Researcher: The target is a MarR family transcriptional regulator from Halobacteria: MFSDEPRSLPDWIERGYEILSSEIMEGGHGEGLPRDSARDTLIGHEDFPDNPDDAEYAIDQLLNSGWLYEVAGKLRITTPEE

The starting antibody Fv, numbered sequentially along each chain, is: VH: QVQLQHSGGGLEQPGGSLRISCAASGFTFSDYPMSWVRQAPGKGLQWVSTIYPDGGDTHYADSVRGRFTVSRDTSKNMVYLQMNSLRVEDTALYYCVKDHGKDDFWGQGTLVTVSS VL: DIQMTQSPATLSVSPGETVTLSCRASQSISQYVAWYRHKAGQAPMILVSGGSKLASGAPARFSGSGYGTEFTLTITSLQSEDFAVYYCLQYDSYPYTFGQGTKVEVK

In silico complex, binder last:
Amino acid sequence: MFSDEPRSLPDWIERGYEILSSEIMEGGHGEGLPRDSARDTLIGHEDFPDNPDDAEYAIDQLLNSGWLYEVAGKLRITTPEE
Amino acid sequence: QVQLQHSGGGLEQPGGSLRISCAASGFTFSDYPMSWVRQAPGKGLQWVSTIYPDGGDTHYADSVRGRFTVSRDTSKNMVYLQMNSLRVEDTALYYCVKDHGKDDFWGQGTLVTVSS
Amino acid sequence: DIQMTQSPATLSVSPGETVTLSCRASQSISQYVAWYRHKAGQAPMILVSGGSKLASGAPARFSGSGYGTEFTLTITSLQSEDFAVYYCLQYDSYPYTFGQGTKVEVK
């Protein structure tokens, strides 16, 4: 069993994960959050850089690290060991 | 206190090479993208390059792509710009920049002069 | 590449005046513009990002506006440190590009 801790990512990207996780869980996004909506959610949040390229980079890093995954253009939270 | 300290500037001939450096302190260097911006004498600002924390996500202005290479060394808190095939139009004051966009911080710059 | 065109090239004004600087993008960049003040002998200072968000270190007399292709920076009650060159920057897409600058000089 492997622990997938986010500490291997920059703090502002980990904060991005927290922001997107909250939006996915609390925003009623049953099929996941569209990538463009995720980018806009990050840029609009006071704790995240207001740069669209930083947002795209963060999303790519979260996907590449396995913290998020994508189905049909929508981002979902990776659930450990399901 | 964020500090960005420049080194490595100087005089080179066209076709030559030079590496300029920026030492970062006062923040978690490994977390942040870093950029280079330059200003030629009597001219405006020009963005040159950006490098992201993973070191492999790099972007360049068209005028320097293929000639300049941006890199970083997290163990030394350093960002570098390797400038090859220098041209007279590369003569400029080169700034190192932390946190593009929201609240950035700029070094004082280092002068690169390219002339015969 | 996205061209940023600033106007006017030069403004001659007196302290205490209110001025408006303009920046036009060659294509829509949404709100992704930043404004910088650059005084001779100093590093540039960010004033506004996202079109209208005042940077944390910027004086309240600065305000930005615009969306799409047309952007403005307004400086109310010019101070002595405001006689400088001002740049807009688009950061919507790479390569990032600055405008050519507007010089604000004492009359």

Modeller: All structures and binding effects here are computed, and none has been checked by experiment.

Researcher: What does light-chain G50->K do in CDR-L2?

Modeller: Predicted binding is essentially unchanged. Glycine only grazes target D50, while lysine lies against it and hydrogen-bonds to the backbone of target I43. The added contacts bring no clear gain, so the starting design remains the baseline.

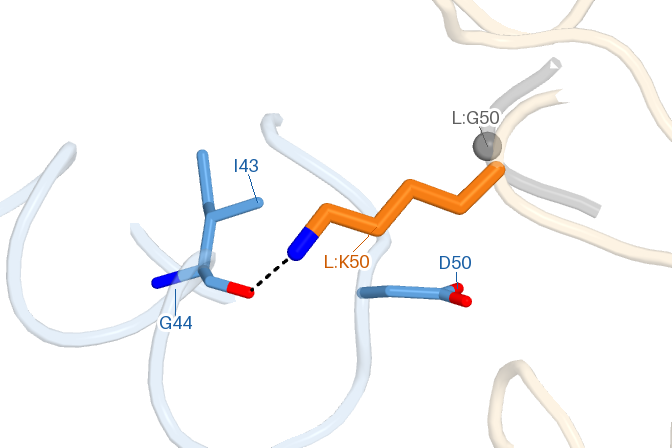
Light-chain G50->K near target I43, G44 and D50, with the old residue gray, the new one orange and target residues blue. Dashes in these pictures mark polar contacts in a single prediction; the text goes by what most predictions agree on, which may be fewer bonds.

Researcher: What about heavy-chain D31->I + D57->Y, in CDR-H1 and CDR-H2?

Modeller: The pair is computed to be strongly unfavorable and is dropped. In the baseline, heavy-chain D31 rests on target P10 and makes hydrogen bonds involving the backbone at target D11 and W12, while heavy-chain D57 lies against target Y57. The variant has no reliable modeled pose, so its contacts cannot be read, and neither mutation can be singled out.

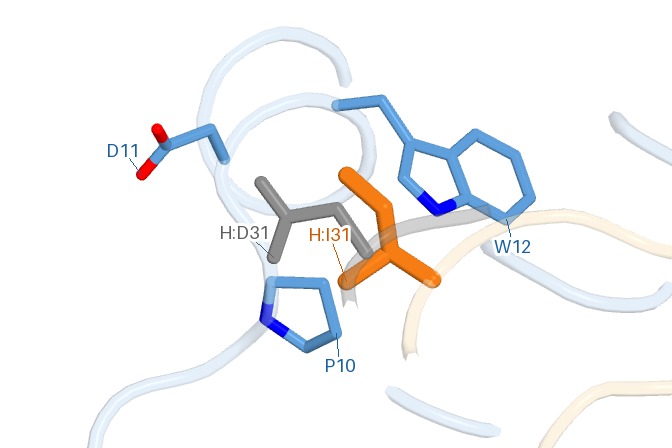
Heavy-chain D31->I beside target P10, D11 and W12.

Researcher: And heavy-chain D104->S in CDR-H3?

Modeller: Predicted affinity is higher, and this variant becomes the baseline. Neither residue keeps a stable contact with the target, so direct interactions don't explain the gain. Removing a negative charge may help against this acidic protein, or the loop may settle differently.

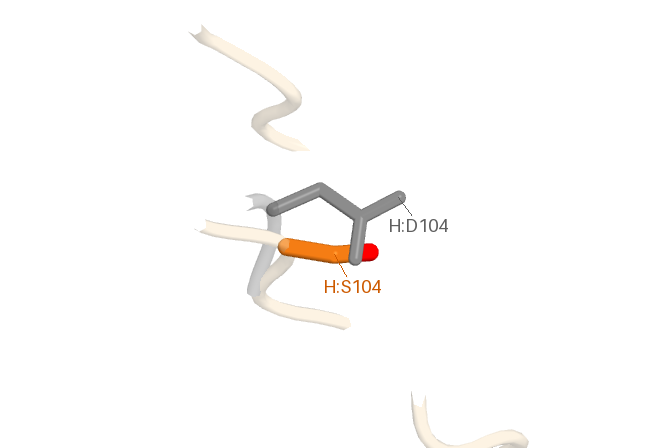
Heavy-chain D104->S, with no target residue near enough to be drawn.

Researcher: How does heavy-chain P33->A fare in CDR-H1?

Modeller: Predicted binding is much weaker, so proline stays. It only brushes target W12 and D54, and alanine makes no lasting contact. Heavy-chain H100 also loses its packing against target P49. The proline's rigid ring may matter mainly by holding the surrounding loops in shape.

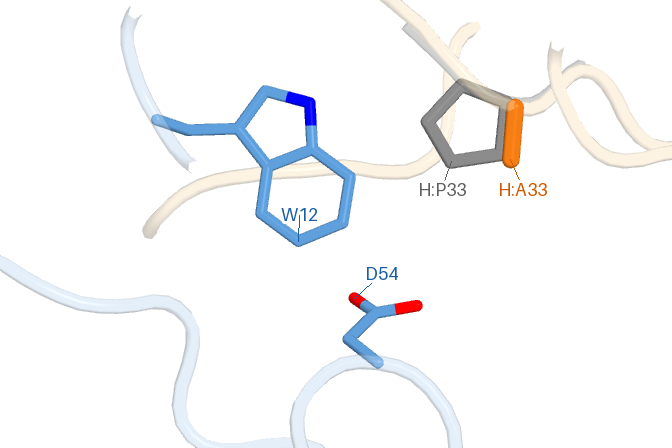
Heavy-chain P33->A near target W12 and D54.

Researcher: What happens with heavy-chain D54->N in CDR-H2?

Modeller: It is computed to be neutral, and the baseline stands. Aspartate and asparagine are similar in shape, and both pack against target Y57 and make a backbone hydrogen bond with it. Neither interaction needs a charge, and removing a carboxylate apparently doesn't help everywhere.

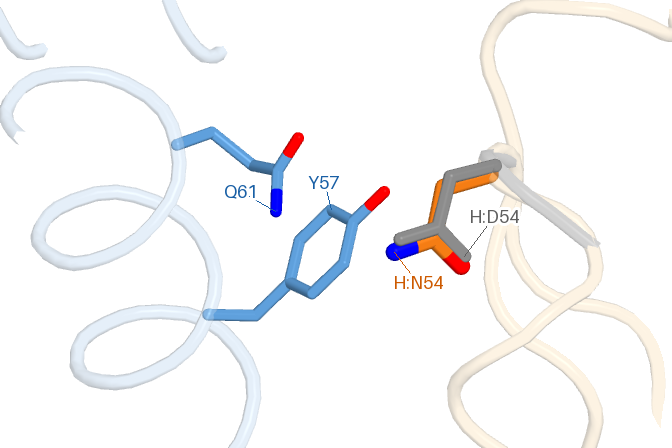
Heavy-chain D54->N alongside target Y57 and Q61.

Researcher: Take light-chain S49->E + S93->R, in the framework and CDR-L3.

Modeller: This variant is expected to reduce affinity sharply and is set aside. Light-chain S49 hydrogen-bonds to target D50, whereas glutamate puts a like charge beside it. Light-chain S93 skims target D53, and arginine finds no steady partner. Heavy-chain D31 also loses its bond to the target D11 backbone, and heavy-chain Y32 its packing on target W12. Repulsion is a plausible cause, though the mutations aren't separated.

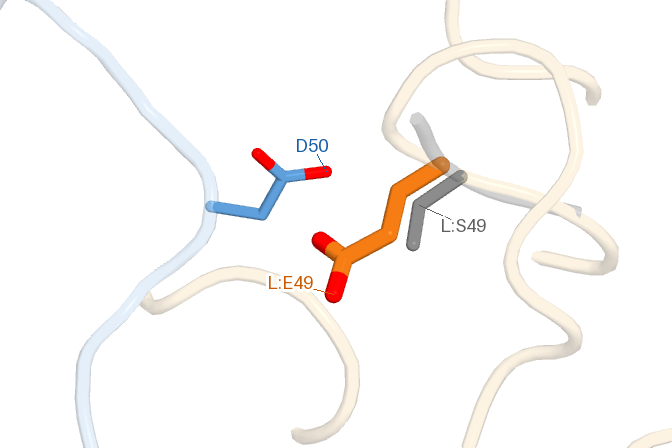
Light-chain S49->E next to target D50.

Researcher: What does light-chain Y94->R do in CDR-L3?

Modeller: It is expected to enhance affinity and joins the baseline. Tyrosine simply packs against target D53. Arginine keeps that packing and adds a salt bridge, which likely accounts for the gain. Nearby, light-chain Y91 now packs on and hydrogen-bonds to target D50, giving up its bond to that residue's backbone. Light-chain S49 and Y96 lose hydrogen bonds to target D50 and N51, respectively.

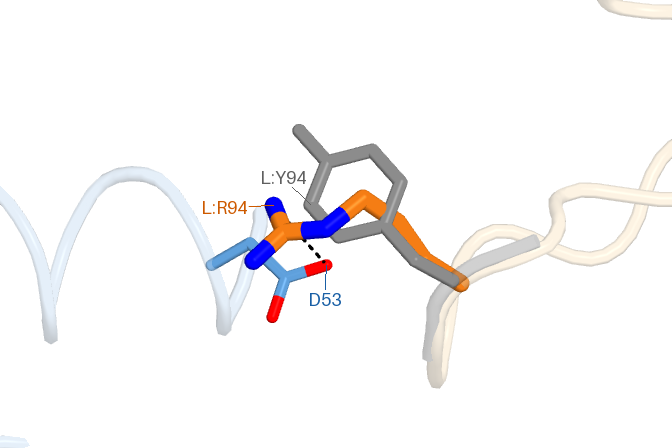
Light-chain Y94->R beside target D53.

Researcher: How about heavy-chain D57->T + light-chain Y32->F, in CDR-H2 and CDR-L1?

Modeller: Predicted binding is stronger, and both mutations are carried forward. Threonine packs against target Y57 as aspartate did, but without the charge. Phenylalanine keeps the tyrosine's contacts with target I43 and P52, both nonpolar partners, and also meets target D50. Less polar side chains may suit both sites, but the credit can't be divided.

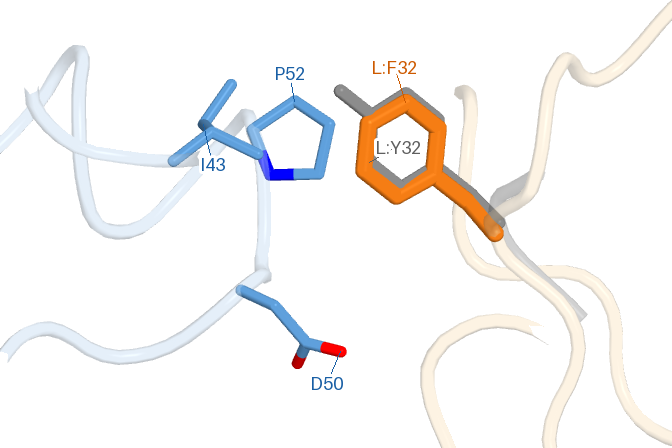
Light-chain Y32->F among target I43, D50 and P52.

Researcher: And light-chain Y91->R + R94->Y, both in CDR-L3?

Modeller: Predicted affinity is about level, so the baseline is kept. Light-chain R91 forms a salt bridge with target D50, replacing the tyrosine's hydrogen bond there and its packing on target D50, N51 and P52. Position 94 gives up its salt bridge and just packs against target D53. Light-chain F32 and Y96 gain contacts with target N51, and light-chain K53 packs on target D50. Gains and losses seem to cancel as the salt bridge moves between aspartates.

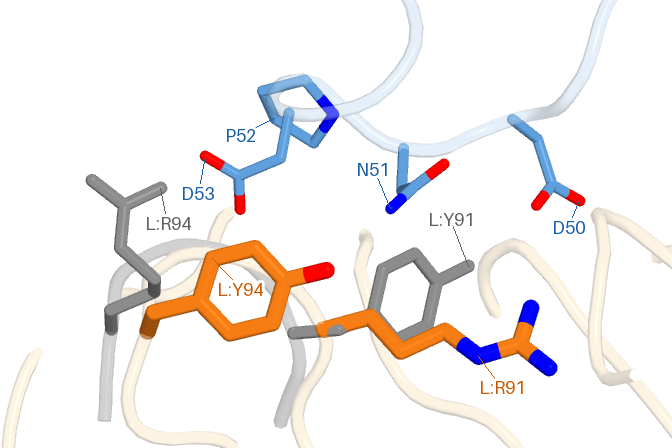
Light-chain Y91->R + R94->Y along target D50, N51, P52 and D53.

Researcher: What comes of heavy-chain P53->V in CDR-H2?

Modeller: It is computed to be unfavorable, and proline is retained. Both residues pack on target P10 and Y57. The variant even gains packing between heavy-chain P33 and target W12, and a hydrogen bond from heavy-chain D54 to target Y57. The contacts don't explain the loss; proline's constraint on the loop may be what counts.

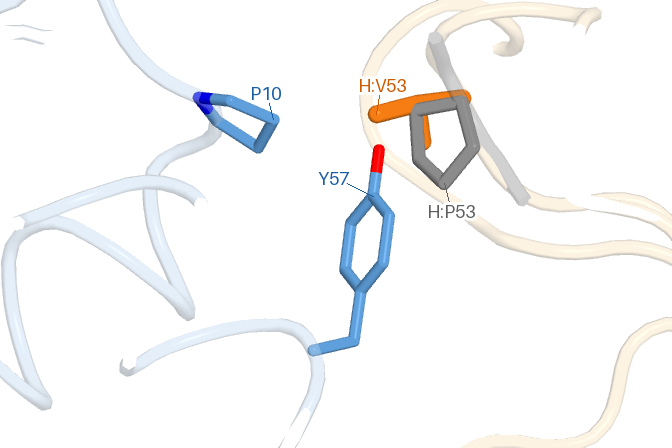
Heavy-chain P53->V near target P10 and Y57.

Researcher: Consider heavy-chain Y32->M + light-chain F32->I, in CDR-H1 and CDR-L1.

Modeller: Predicted binding hardly moves, and neither is adopted. Methionine takes over the tyrosine's packing against target W12. Isoleucine still touches target P52 but lacks the phenylalanine's contacts with target I43 and D50. In this combination, neither aromatic ring appears essential.

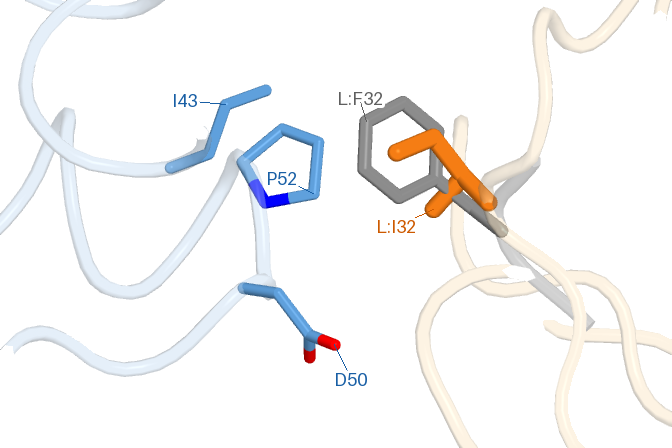
Light-chain F32->I with target I43, D50 and P52.

Researcher: What about heavy-chain Y52->F + P53->G in CDR-H2?

Modeller: Predicted affinity is lower, so the baseline holds. Heavy-chain Y52 hydrogen-bonds to target D54 and packs against it and target Y57. Phenylalanine, lacking the hydroxyl, loses that bond and rests on target D53 and Y57. Glycine gives up the proline's contact with target P10 and only grazes target Y57. Heavy-chain D31 no longer sits near the like charge of target D11, but any relief is insufficient. The missing hydroxyl, a looser loop or both could be responsible.

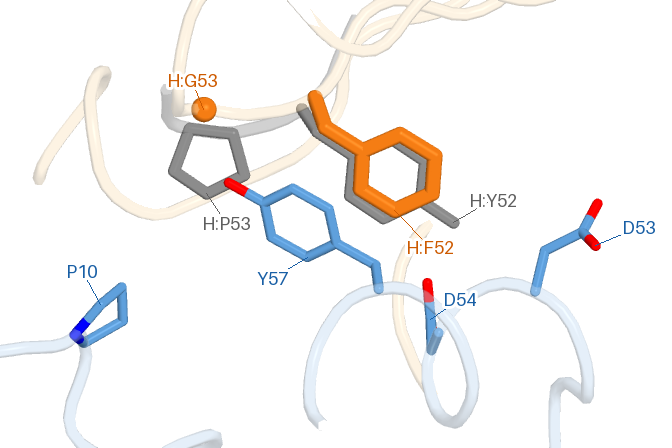
Heavy-chain Y52->F + P53->G near target P10, D53, D54 and Y57.

Researcher: And heavy-chain Y32->M alone?

Modeller: It is computed to make little difference, and tyrosine stays. Here methionine doesn't maintain the tyrosine's contact with target W12, but heavy-chain P33 packs there instead. Neighboring residues seem able to share the job of covering that tryptophan.

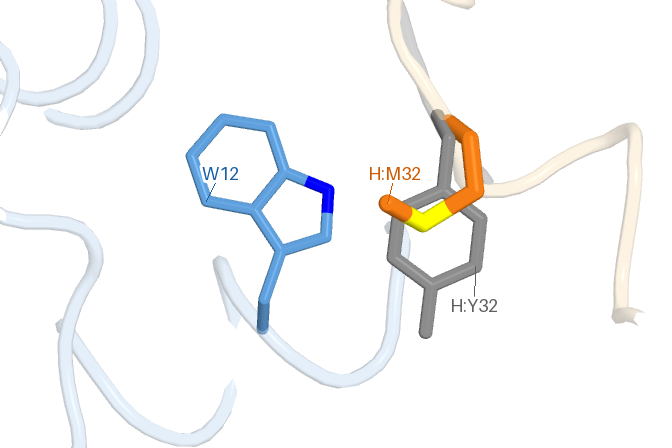
Heavy-chain Y32->M near target W12.

Researcher: What does heavy-chain T57->A do in CDR-H2?

Modeller: It is expected to reduce affinity and is not kept. Threonine packs against target Y57, which the shorter alanine scarcely reaches. Heavy-chain D54 also loses its packing and backbone hydrogen bond with that tyrosine, and heavy-chain P53 leaves target P10. Threonine's extra bulk may help seat the whole loop.

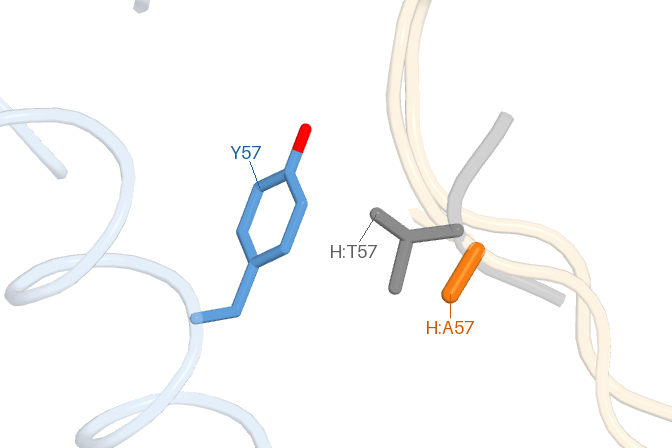
Heavy-chain T57->A beside target Y57.

Researcher: How does heavy-chain D31->A fare in CDR-H1?

Modeller: Predicted binding is about the same, leaving the baseline in place. Alanine preserves the packing on target P10 and the backbone hydrogen bond with target W12. It loses the bond to the target D11 backbone but also sheds a like charge near D11, and these may offset each other. Heavy-chain P53 loses contact with target P10 too. Since aspartate appears dispensable, its removal alone is unlikely to explain the earlier D31->I + D57->Y result.

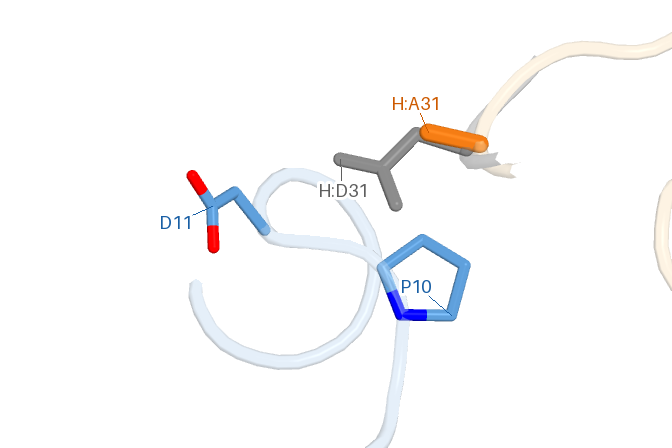
Heavy-chain D31->A near target P10 and D11.

Researcher: Which design is best overall?

Modeller: The one carrying heavy-chain D57->T + D104->S and light-chain Y32->F + Y94->R. Its predicted binding is much stronger than the starting design's, and its interface is modeled with confidence. Its sequence is: VH: QVQLQHSGGGLEQPGGSLRISCAASGFTFSDYPMSWVRQAPGKGLQWVSTIYPDGGTTHYADSVRGRFTVSRDTSKNMVYLQMNSLRVEDTALYYCVKDHGKDSFWGQGTLVTVSS VL: DIQMTQSPATLSVSPGETVTLSCRASQSISQFVAWYRHKAGQAPMILVSGGSKLASGAPARFSGSGYGTEFTLTITSLQSEDFAVYYCLQYDSRPYTFGQGTKVEVK

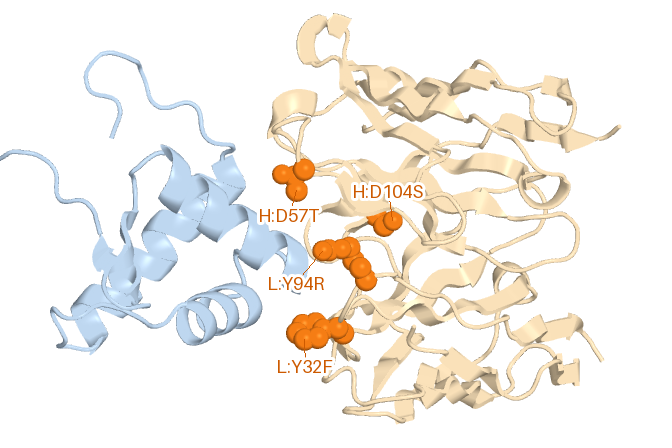
The whole final complex, with the target pale blue, the binder pale orange and side chains that differ from the start as orange spheres.

Researcher: So what does this target want from a binder?

Modeller: The predictions favor positive charges and hydrogen-bond donors facing target D50 and D53. Light-chain K53 and R94 supply the salt bridges, supported by light-chain Y91 and Y96. Beside them, a hydrophobic residue at light-chain 32 covers target P52, with phenylalanine also reaching target I43.

Around target Y57, they favor a well-seated CDR-H2: proline at heavy-chain 53, aspartate or asparagine at 54, and a compact residue such as threonine at 57. Heavy-chain Y52 adds a hydrogen bond to target D54, though its value isn't isolated. Heavy-chain D31, Y32 and H100 cover the target P10 to W12 patch, where 31 accepts alanine and 32 methionine. Away from direct contact, serine is preferred to aspartate at heavy-chain 104.

The predictions argue against replacing heavy-chain P33 or P53, or trimming heavy-chain 57 to alanine. Less certainly, because the evidence comes from paired mutations, they disfavor a new negative charge beside target D50 and bulky residues at heavy-chain 31 and 57 together.